The target is the C-terminal region of a TonB protein from Chitinophaga. Its binding site combines a short helix, neighbouring strands and the loops around them, and the binder is a helical miniprotein of 72 residues.

Target sequence: MCLLFFSIAGFTQDVNAYKAEYDTITKKIVNDIQFPKELRQQCKSITVSFILSYTNGIREREIIFSKNFPSALKEEFVSKVKVFDAVKWKNIFPGATKSKNFSILIPIIYYFDDSCREKMTSVNFAETVSGGFSFDKTLTSAIYFLKPLSVSLVSWPGKALL

Starting binder: MEEIRKLLEEIKKLVDEKDFEAVEKVTELITQIAQLAGKKPETVKTLLDLYFEAKNPEEYYKKGEEYIKSKQ

Modelled complex:
Amino acid sequence: MCLLFFSIAGFTQDVNAYKAEYDTITKKIVNDIQFPKELRQQCKSITVSFILSYTNGIREREIIFSKNFPSALKEEFVSKVKVFDAVKWKNIFPGATKSKNFSILIPIIYYFDDSCREKMTSVNFAETVSGGFSFDKTLTSAIYFLKPLSVSLVSWPGKALL
Amino acid sequence: MEEIRKLLEEIKKLVDEKDFEAVEKVTELITQIAQLAGKKPETVKTLLDLYFEAKNPEEYYKKGEEYIKSKQ
């Protein structure tokens, strides 16, 4: 995988600006978007996606969520969406920001560390991966796919002694 | 083209493992393919359906390559 990026054209892009921006997005999702307690107790890993759309450089207010996006998690993303206003998308997708209209699809893999004991099955695998890429809304703008973000969760929120 | 075949081969290897670590890697690889193949999120489901419907690995690779070409 790294060799493919190295071979294709990554040499002419600002790899450092890309990495810094990608890491910033990851930190915002990890630190500012709180995974709901009731979903943690389910101990079920899930891949979800959301789409941010831009017209003339301005983020549209509507966030488009994948069909499998849990309602409590949607609420958290809607309430915190301003954290993405500082993202410089030109550092990730320079071609996208040249367009009047573009959209960024942001996949997030929420996985539970060894605290979850269920084994993955073929059915669970397919649903886990493909479920995060199904949408009710027809998407007409150019869509750019962010590299999936991974967020590690524990089913038992850390509990301080006393 | 050869790049696409290698990506499909890696996806098959990872899906065969059926392990959560493979979920992360498969999602990343399929997202790369979707970016190359017309930037449609439904490409993810289509490629996974082809994997599970194919009678053998060569059928999966052939149909996957044909699908991706048709979207470029």

Every structure and every effect on binding described here is computed, not measured. Each mutant makes one swap in the working design, the best binder up to that point, and is compared with it.

Q: What does Thr31Leu, in the binder's second helix, do?

A: Predicted affinity is higher. Threonine touches only the target's Phe145, while leucine also reaches Pro107, Phe133 and Pro148. The longer, nonpolar side chain probably fills this hydrophobic patch better, although a few contacts elsewhere drop out. Leu31 enters the working design.

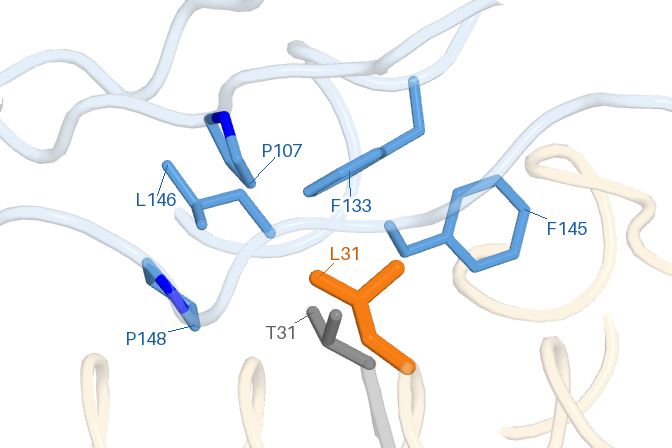
Thr31Leu beside the target's Pro107, Phe133, Phe145 and Pro148, with the old side chain gray, the new one orange and target residues blue. Dashes in these pictures mark polar contacts in a single prediction; some don't hold up in repeat predictions, and the text doesn't count them.

Q: How does Leu31Phe, at the same position, compare?

A: This mutant has much lower predicted affinity. Leucine nestles among the target's phenylalanines and prolines, but with phenylalanine the binder has no reliable modelled placement. A rigid ring may be too bulky here, so Leu31 stays.

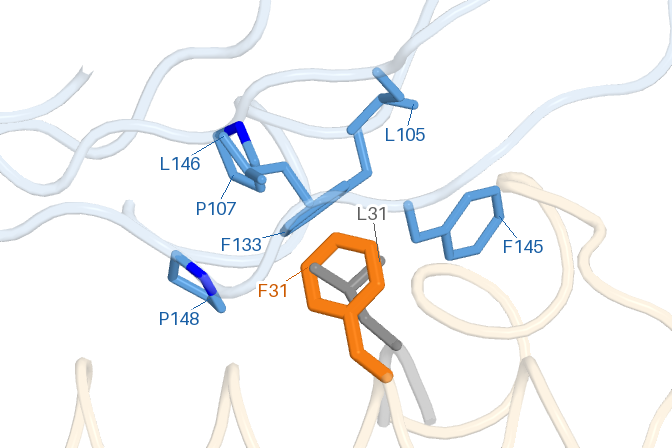
Leu31Phe with the target's Pro107, Phe133, Phe145 and Pro148.

Q: What follows from Gln35Asn, further along the second helix?

A: Predicted affinity is lower. Glutamine lies against the target's Tyr144 and Phe145 and hydrogen-bonds to the backbone of Phe145. Asparagine only grazes Ile143 and Phe145. It has the same amide but is one carbon shorter, which seems to put the backbone out of reach. Gln35 is kept.

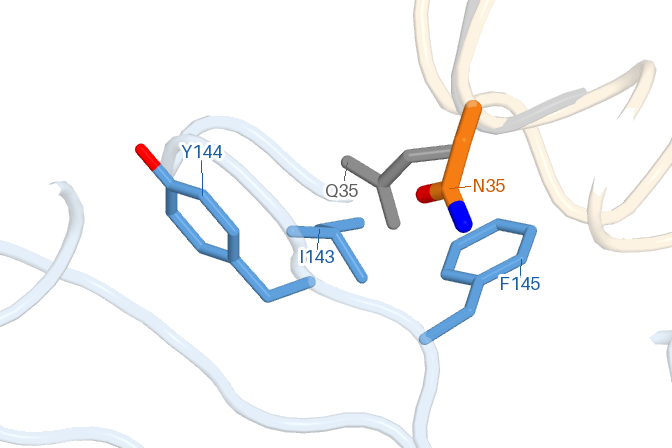
Gln35Asn near the target's Ile143, Tyr144 and Phe145.

Q: In the binder's third helix, what is the effect of Leu48Val?

A: The swap leaves predicted affinity much lower. Leucine rests against Val129 of the target's helix, whereas the valine mutant cannot be placed with confidence. Valine's shorter reach and weaker preference for helices are both possible causes. The working design keeps Leu48.

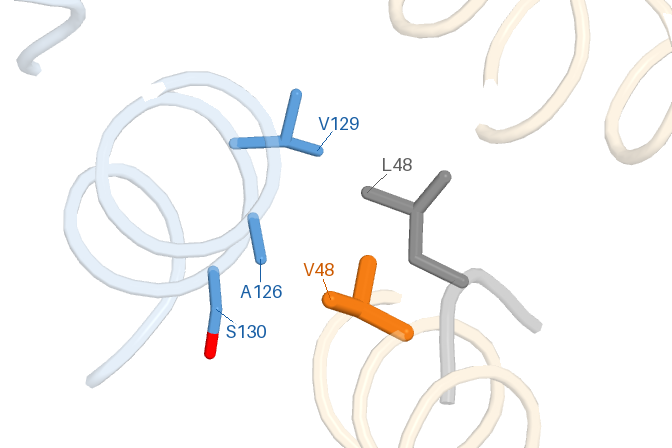
Leu48Val facing the target's Ala126, Val129 and Ser130.

Q: What happens with Lys18Phe, in the loop before the binder's second helix?

A: Predicted affinity is about the same. Either side chain meets the target's Ser122, a small polar residue that presumably offers a ring little to bury against. The binder's Phe20 also loses contact with the target's Arg117. Lys18 remains.

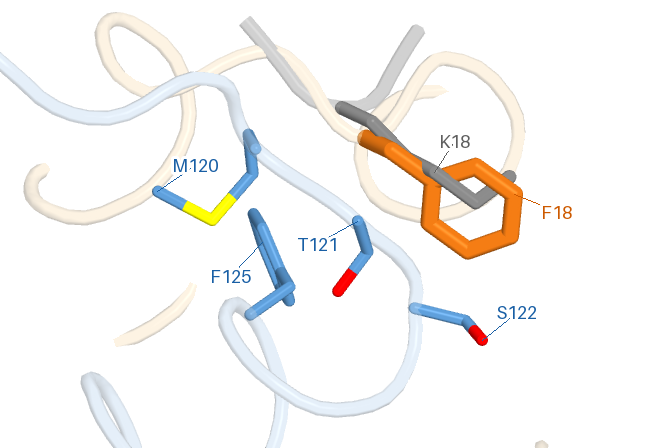
Lys18Phe alongside the target's Met120, Thr121, Ser122 and Phe125.

Q: How does Ala22Gln, early in the second helix, fare?

A: It gives lower predicted affinity. Alanine sits against the target's Phe125, which glutamine only brushes, and the binder's Gln35 loses its hydrogen bond to the target's Phe145. A long polar side chain may disturb how the helix settles. Ala22 is retained.

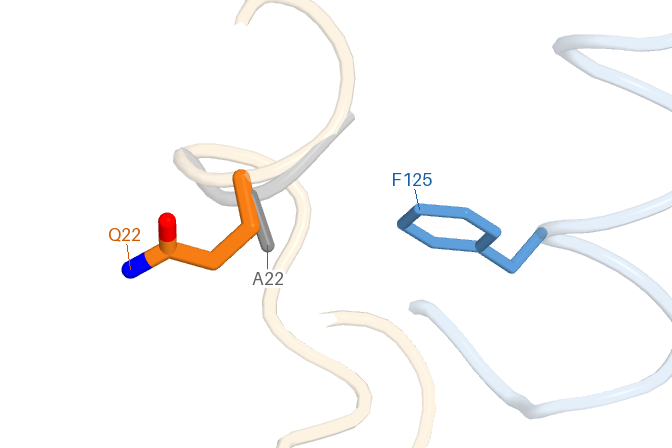
Ala22Gln next to the target's Phe125.

Q: And Glu28Met, midway along that helix?

A: Predicted affinity is much lower. Both residues touch the target's Lys147 and Pro148, but methionine lacks the negative charge that plausibly complements the lysine. The hydrogen bond from the binder's Gln35 to the target's Phe145 disappears too, and either change could contribute. Glu28 stays.

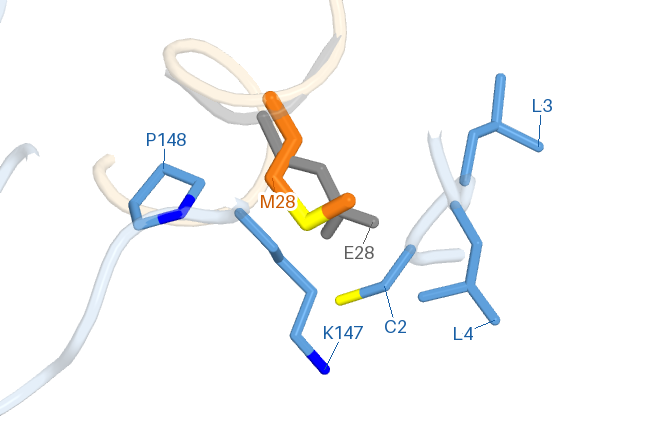
Glu28Met with the target's Lys147 and Pro148, and also its Cys2, Leu3 and Leu4.

Q: Back at binder position 31, what does Leu31Val do?

A: The result is much lower predicted affinity. Valine still contacts the target's Phe133, Phe145 and Pro148 but no longer reaches Pro107. Like the original threonine, it is short and branches close to the backbone, so it probably underfills the patch. Leu31 is kept.

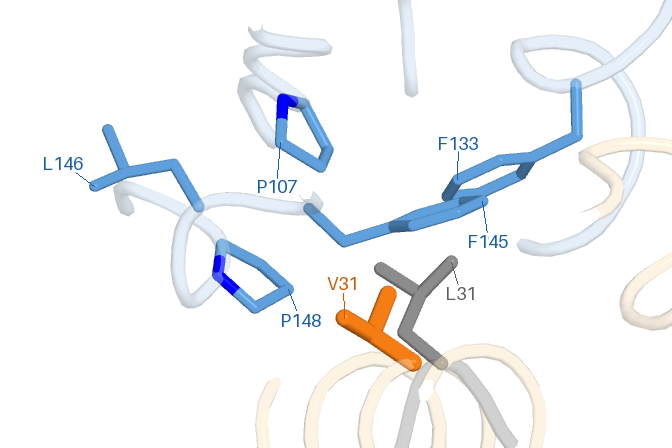
Leu31Val among the target's Pro107, Phe133, Phe145 and Pro148.

Q: What comes of Phe52Ile, in the binder's third helix?

A: Predicted affinity ends up much lower. Phenylalanine covers the target's Ser122 and Ala126, while isoleucine meets Val123, Ala126 and Glu127. Elsewhere contacts rearrange, and the binder's Gln35 loses its hydrogen bond. The broad ring may help seat the binder along the target's helix. Phe52 remains.

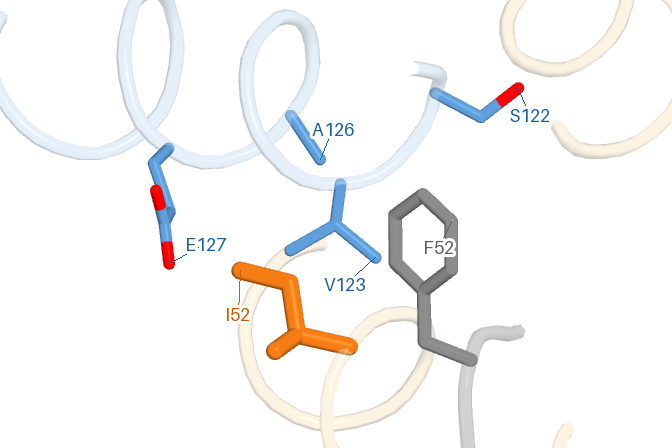
Phe52Ile by the target's Ser122, Val123, Ala126 and Glu127.

Q: How does Lys39Gly, in the loop between the binder's second and third helices, turn out?

A: Here predicted affinity is higher. Lysine leans on the target's Ile143, while glycine makes only glancing contact with Ile143 and Phe145. Its neighbours gain, however: the binder's Gln35 adds a hydrogen bond to the Ile143 backbone, and its Pro41 now touches Ile143. A flexible residue with no side chain may let these surfaces close together. Gly39 joins the working design.

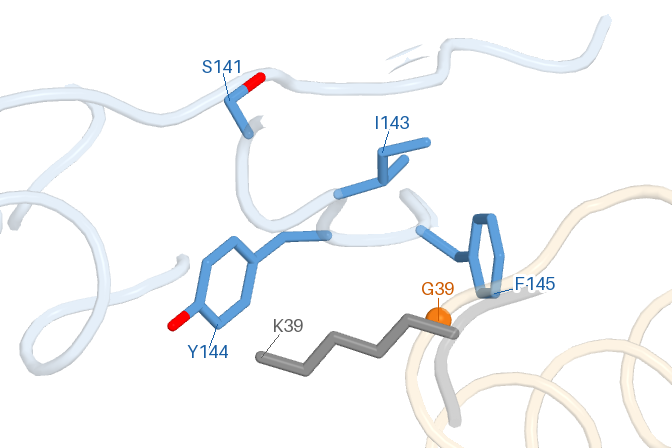
Lys39Gly near the target's Ser141, Ile143, Tyr144 and Phe145.

Q: What about Asp16Asn, in the loop after the binder's first helix?

A: This mutant's predicted affinity is higher. Neither residue touches the target consistently, but the binder settles into a different position. Its Val44 gains the target's Phe145 and its Lys45 gains Phe133 and Ser134, while its Val15 and Ala22 leave Phe125. The contacts do not explain why removing this charge has that effect. Asn16 is carried forward.

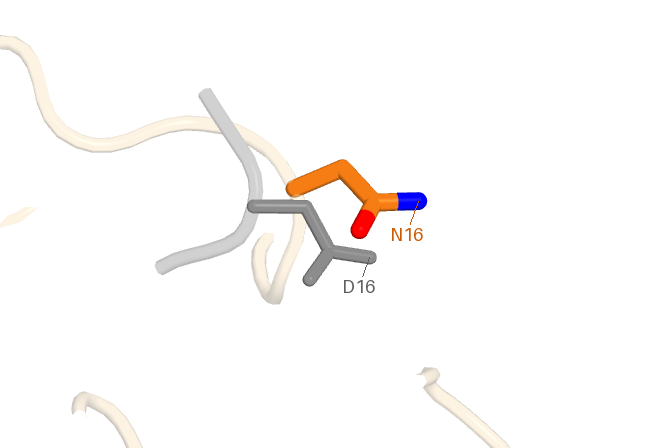
Asp16Asn, with no target residue near enough to be drawn.

Q: What is the effect of Phe20Tyr, at the start of the second helix?

A: Predicted affinity is essentially unchanged. Phenylalanine contacts the target's Ile109, Tyr111, Arg117 and Met120, whereas tyrosine keeps only Tyr111. The added hydroxyl appears to be tolerated, though the contacts do not show why their loss costs so little. Phe20 stays.

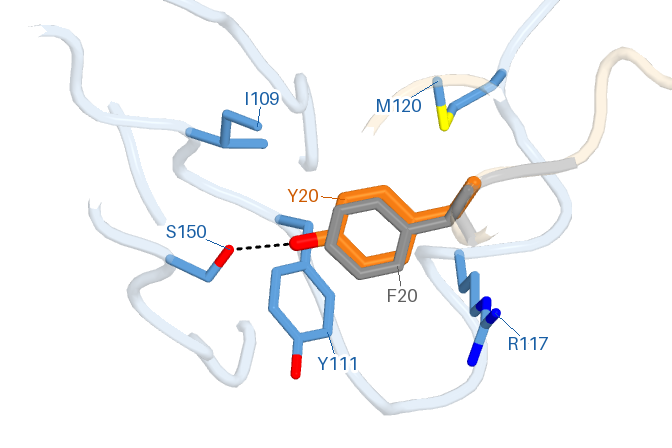
Phe20Tyr with the target's Ile109, Tyr111, Arg117 and Met120.

Q: How does Thr27Ser, in the same helix, compare?

A: Much lower predicted affinity follows. Threonine touches the target's Phe133 and Pro148, but serine retains only Pro148, and the whole binder moves. Since both have a hydroxyl, threonine's methyl group is probably what secures the fit against the ring. Thr27 is retained.

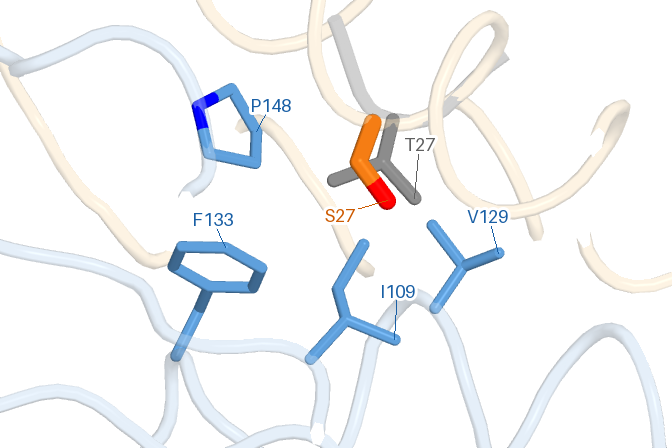
Thr27Ser facing the target's Ile109, Val129, Phe133 and Pro148.

Q: What happens with Ala34Lys, late in the second helix?

A: Predicted affinity is much lower. Alanine lies against the target's Phe145, and with lysine no dependable arrangement of the complex emerges. A long, charged side chain likely finds too little room against that ring. The working design keeps Ala34.

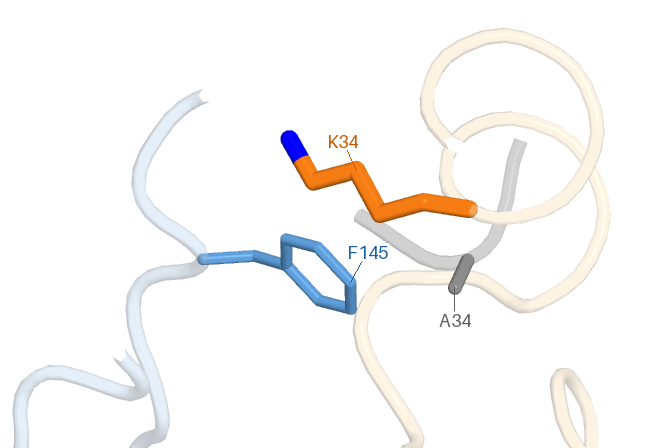
Ala34Lys beside the target's Phe145.

Q: What does Leu31Trp do in the middle of the binder's second helix?

A: It makes predicted affinity much lower. Leucine now contacts the target's Phe133, Phe145 and Pro148, but tryptophan leaves the binder's position uncertain. Together with the phenylalanine mutant, this suggests that the patch cannot take a large ring. Leu31 stays.

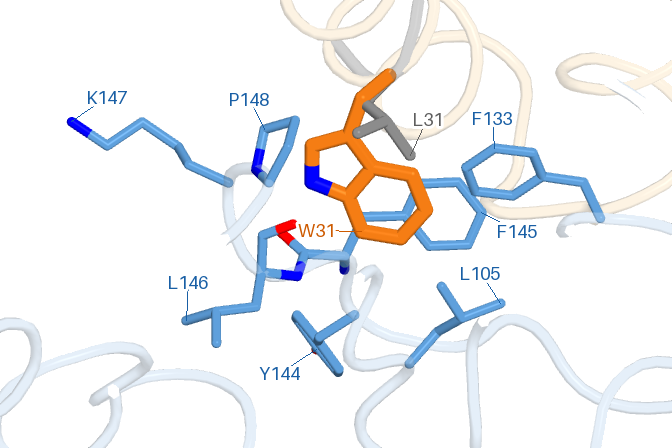
Leu31Trp laid onto the earlier design's pose, with the target's Phe133, Phe145 and Pro148.

Q: How does Lys18Phe fare now that the binder carries Asn16 and Gly39?

A: Once again predicted affinity hardly moves. Lys18 now touches the target's Thr121 and forms a backbone-to-backbone hydrogen bond with Met120, while phenylalanine merely skims Met120. These contacts seem to contribute little overall. Lys18 remains.

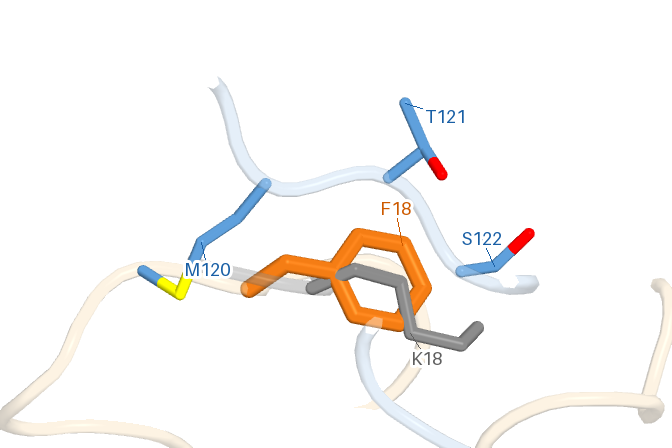
Lys18Phe near the target's Met120, Thr121 and Ser122.

Q: What results from Leu31Gln in the binder?

A: Predicted affinity is lower. Glutamine keeps the target's Phe145 and Pro148 and adds a hydrogen bond to the Leu146 backbone, but gives up Phe133. It seems to fit the space, yet the new bond apparently does not repay the lost hydrophobic contact. Leu31 is kept.

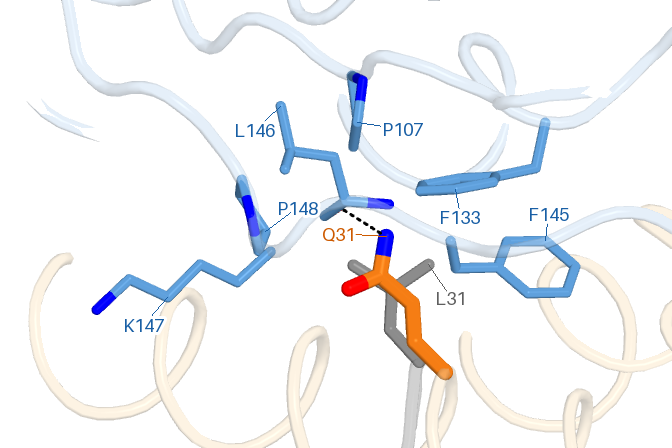
Leu31Gln among the target's Phe133, Phe145, Leu146 and Pro148.

Q: How does Gln35Lys, near the end of the second helix, turn out?

A: The mutant shows lower predicted affinity. Glutamine hydrogen-bonds to the backbone of the target's Ile143 and Phe145 and lies against Tyr144 and Phe145. Lysine has only faint contact with Phe145. Given the asparagine mutant, the position appears to need both glutamine's length and its amide. Gln35 stays.

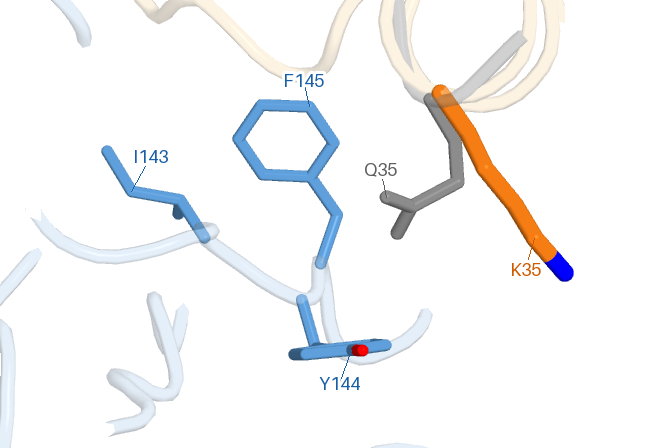
Gln35Lys by the target's Ile143, Tyr144 and Phe145.

The best design overall carries Thr31Leu, Lys39Gly and Asp16Asn. Its predicted affinity is much higher than that of the starting binder, and its interface is modelled with confidence.

Final binder: MEEIRKLLEEIKKLVNEKDFEAVEKVTELILQIAQLAGGKPETVKTLLDLYFEAKNPEEYYKKGEEYIKSKQ

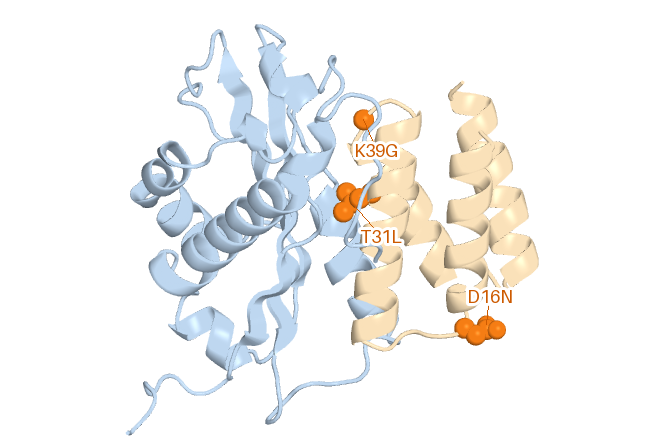
The final complex, with the target pale blue, the binder pale orange and the side chains that differ from the start as orange spheres.

The predictions favor a binder that fits closely over the target's Phe133, Phe145 and Pro148. On the binder's second helix, that means a medium-sized hydrophobic leucine at 31, threonine with its methyl group at 27 and a small alanine at 34. Polar residues suit the edge: Glu28 beside the target's Lys147, and Gln35 reaching the backbone of its Ile143 and Phe145. From the third helix, the binder's Leu48 and aromatic Phe52 cover the target's helix around Ala126 and Val129. In the binder's loops, glycine is favored at 39 and asparagine at 16, while phenylalanine at 18 makes little difference, as does tyrosine at 20 just beyond.

The predictions disfavor large rings, short branched side chains or glutamine at binder position 31, and long polar residues in place of Ala22 or Ala34. They also argue against trimming Thr27, Gln35, Leu48 or Phe52, removing the charge of Glu28, or replacing the amide of Gln35 with an amine.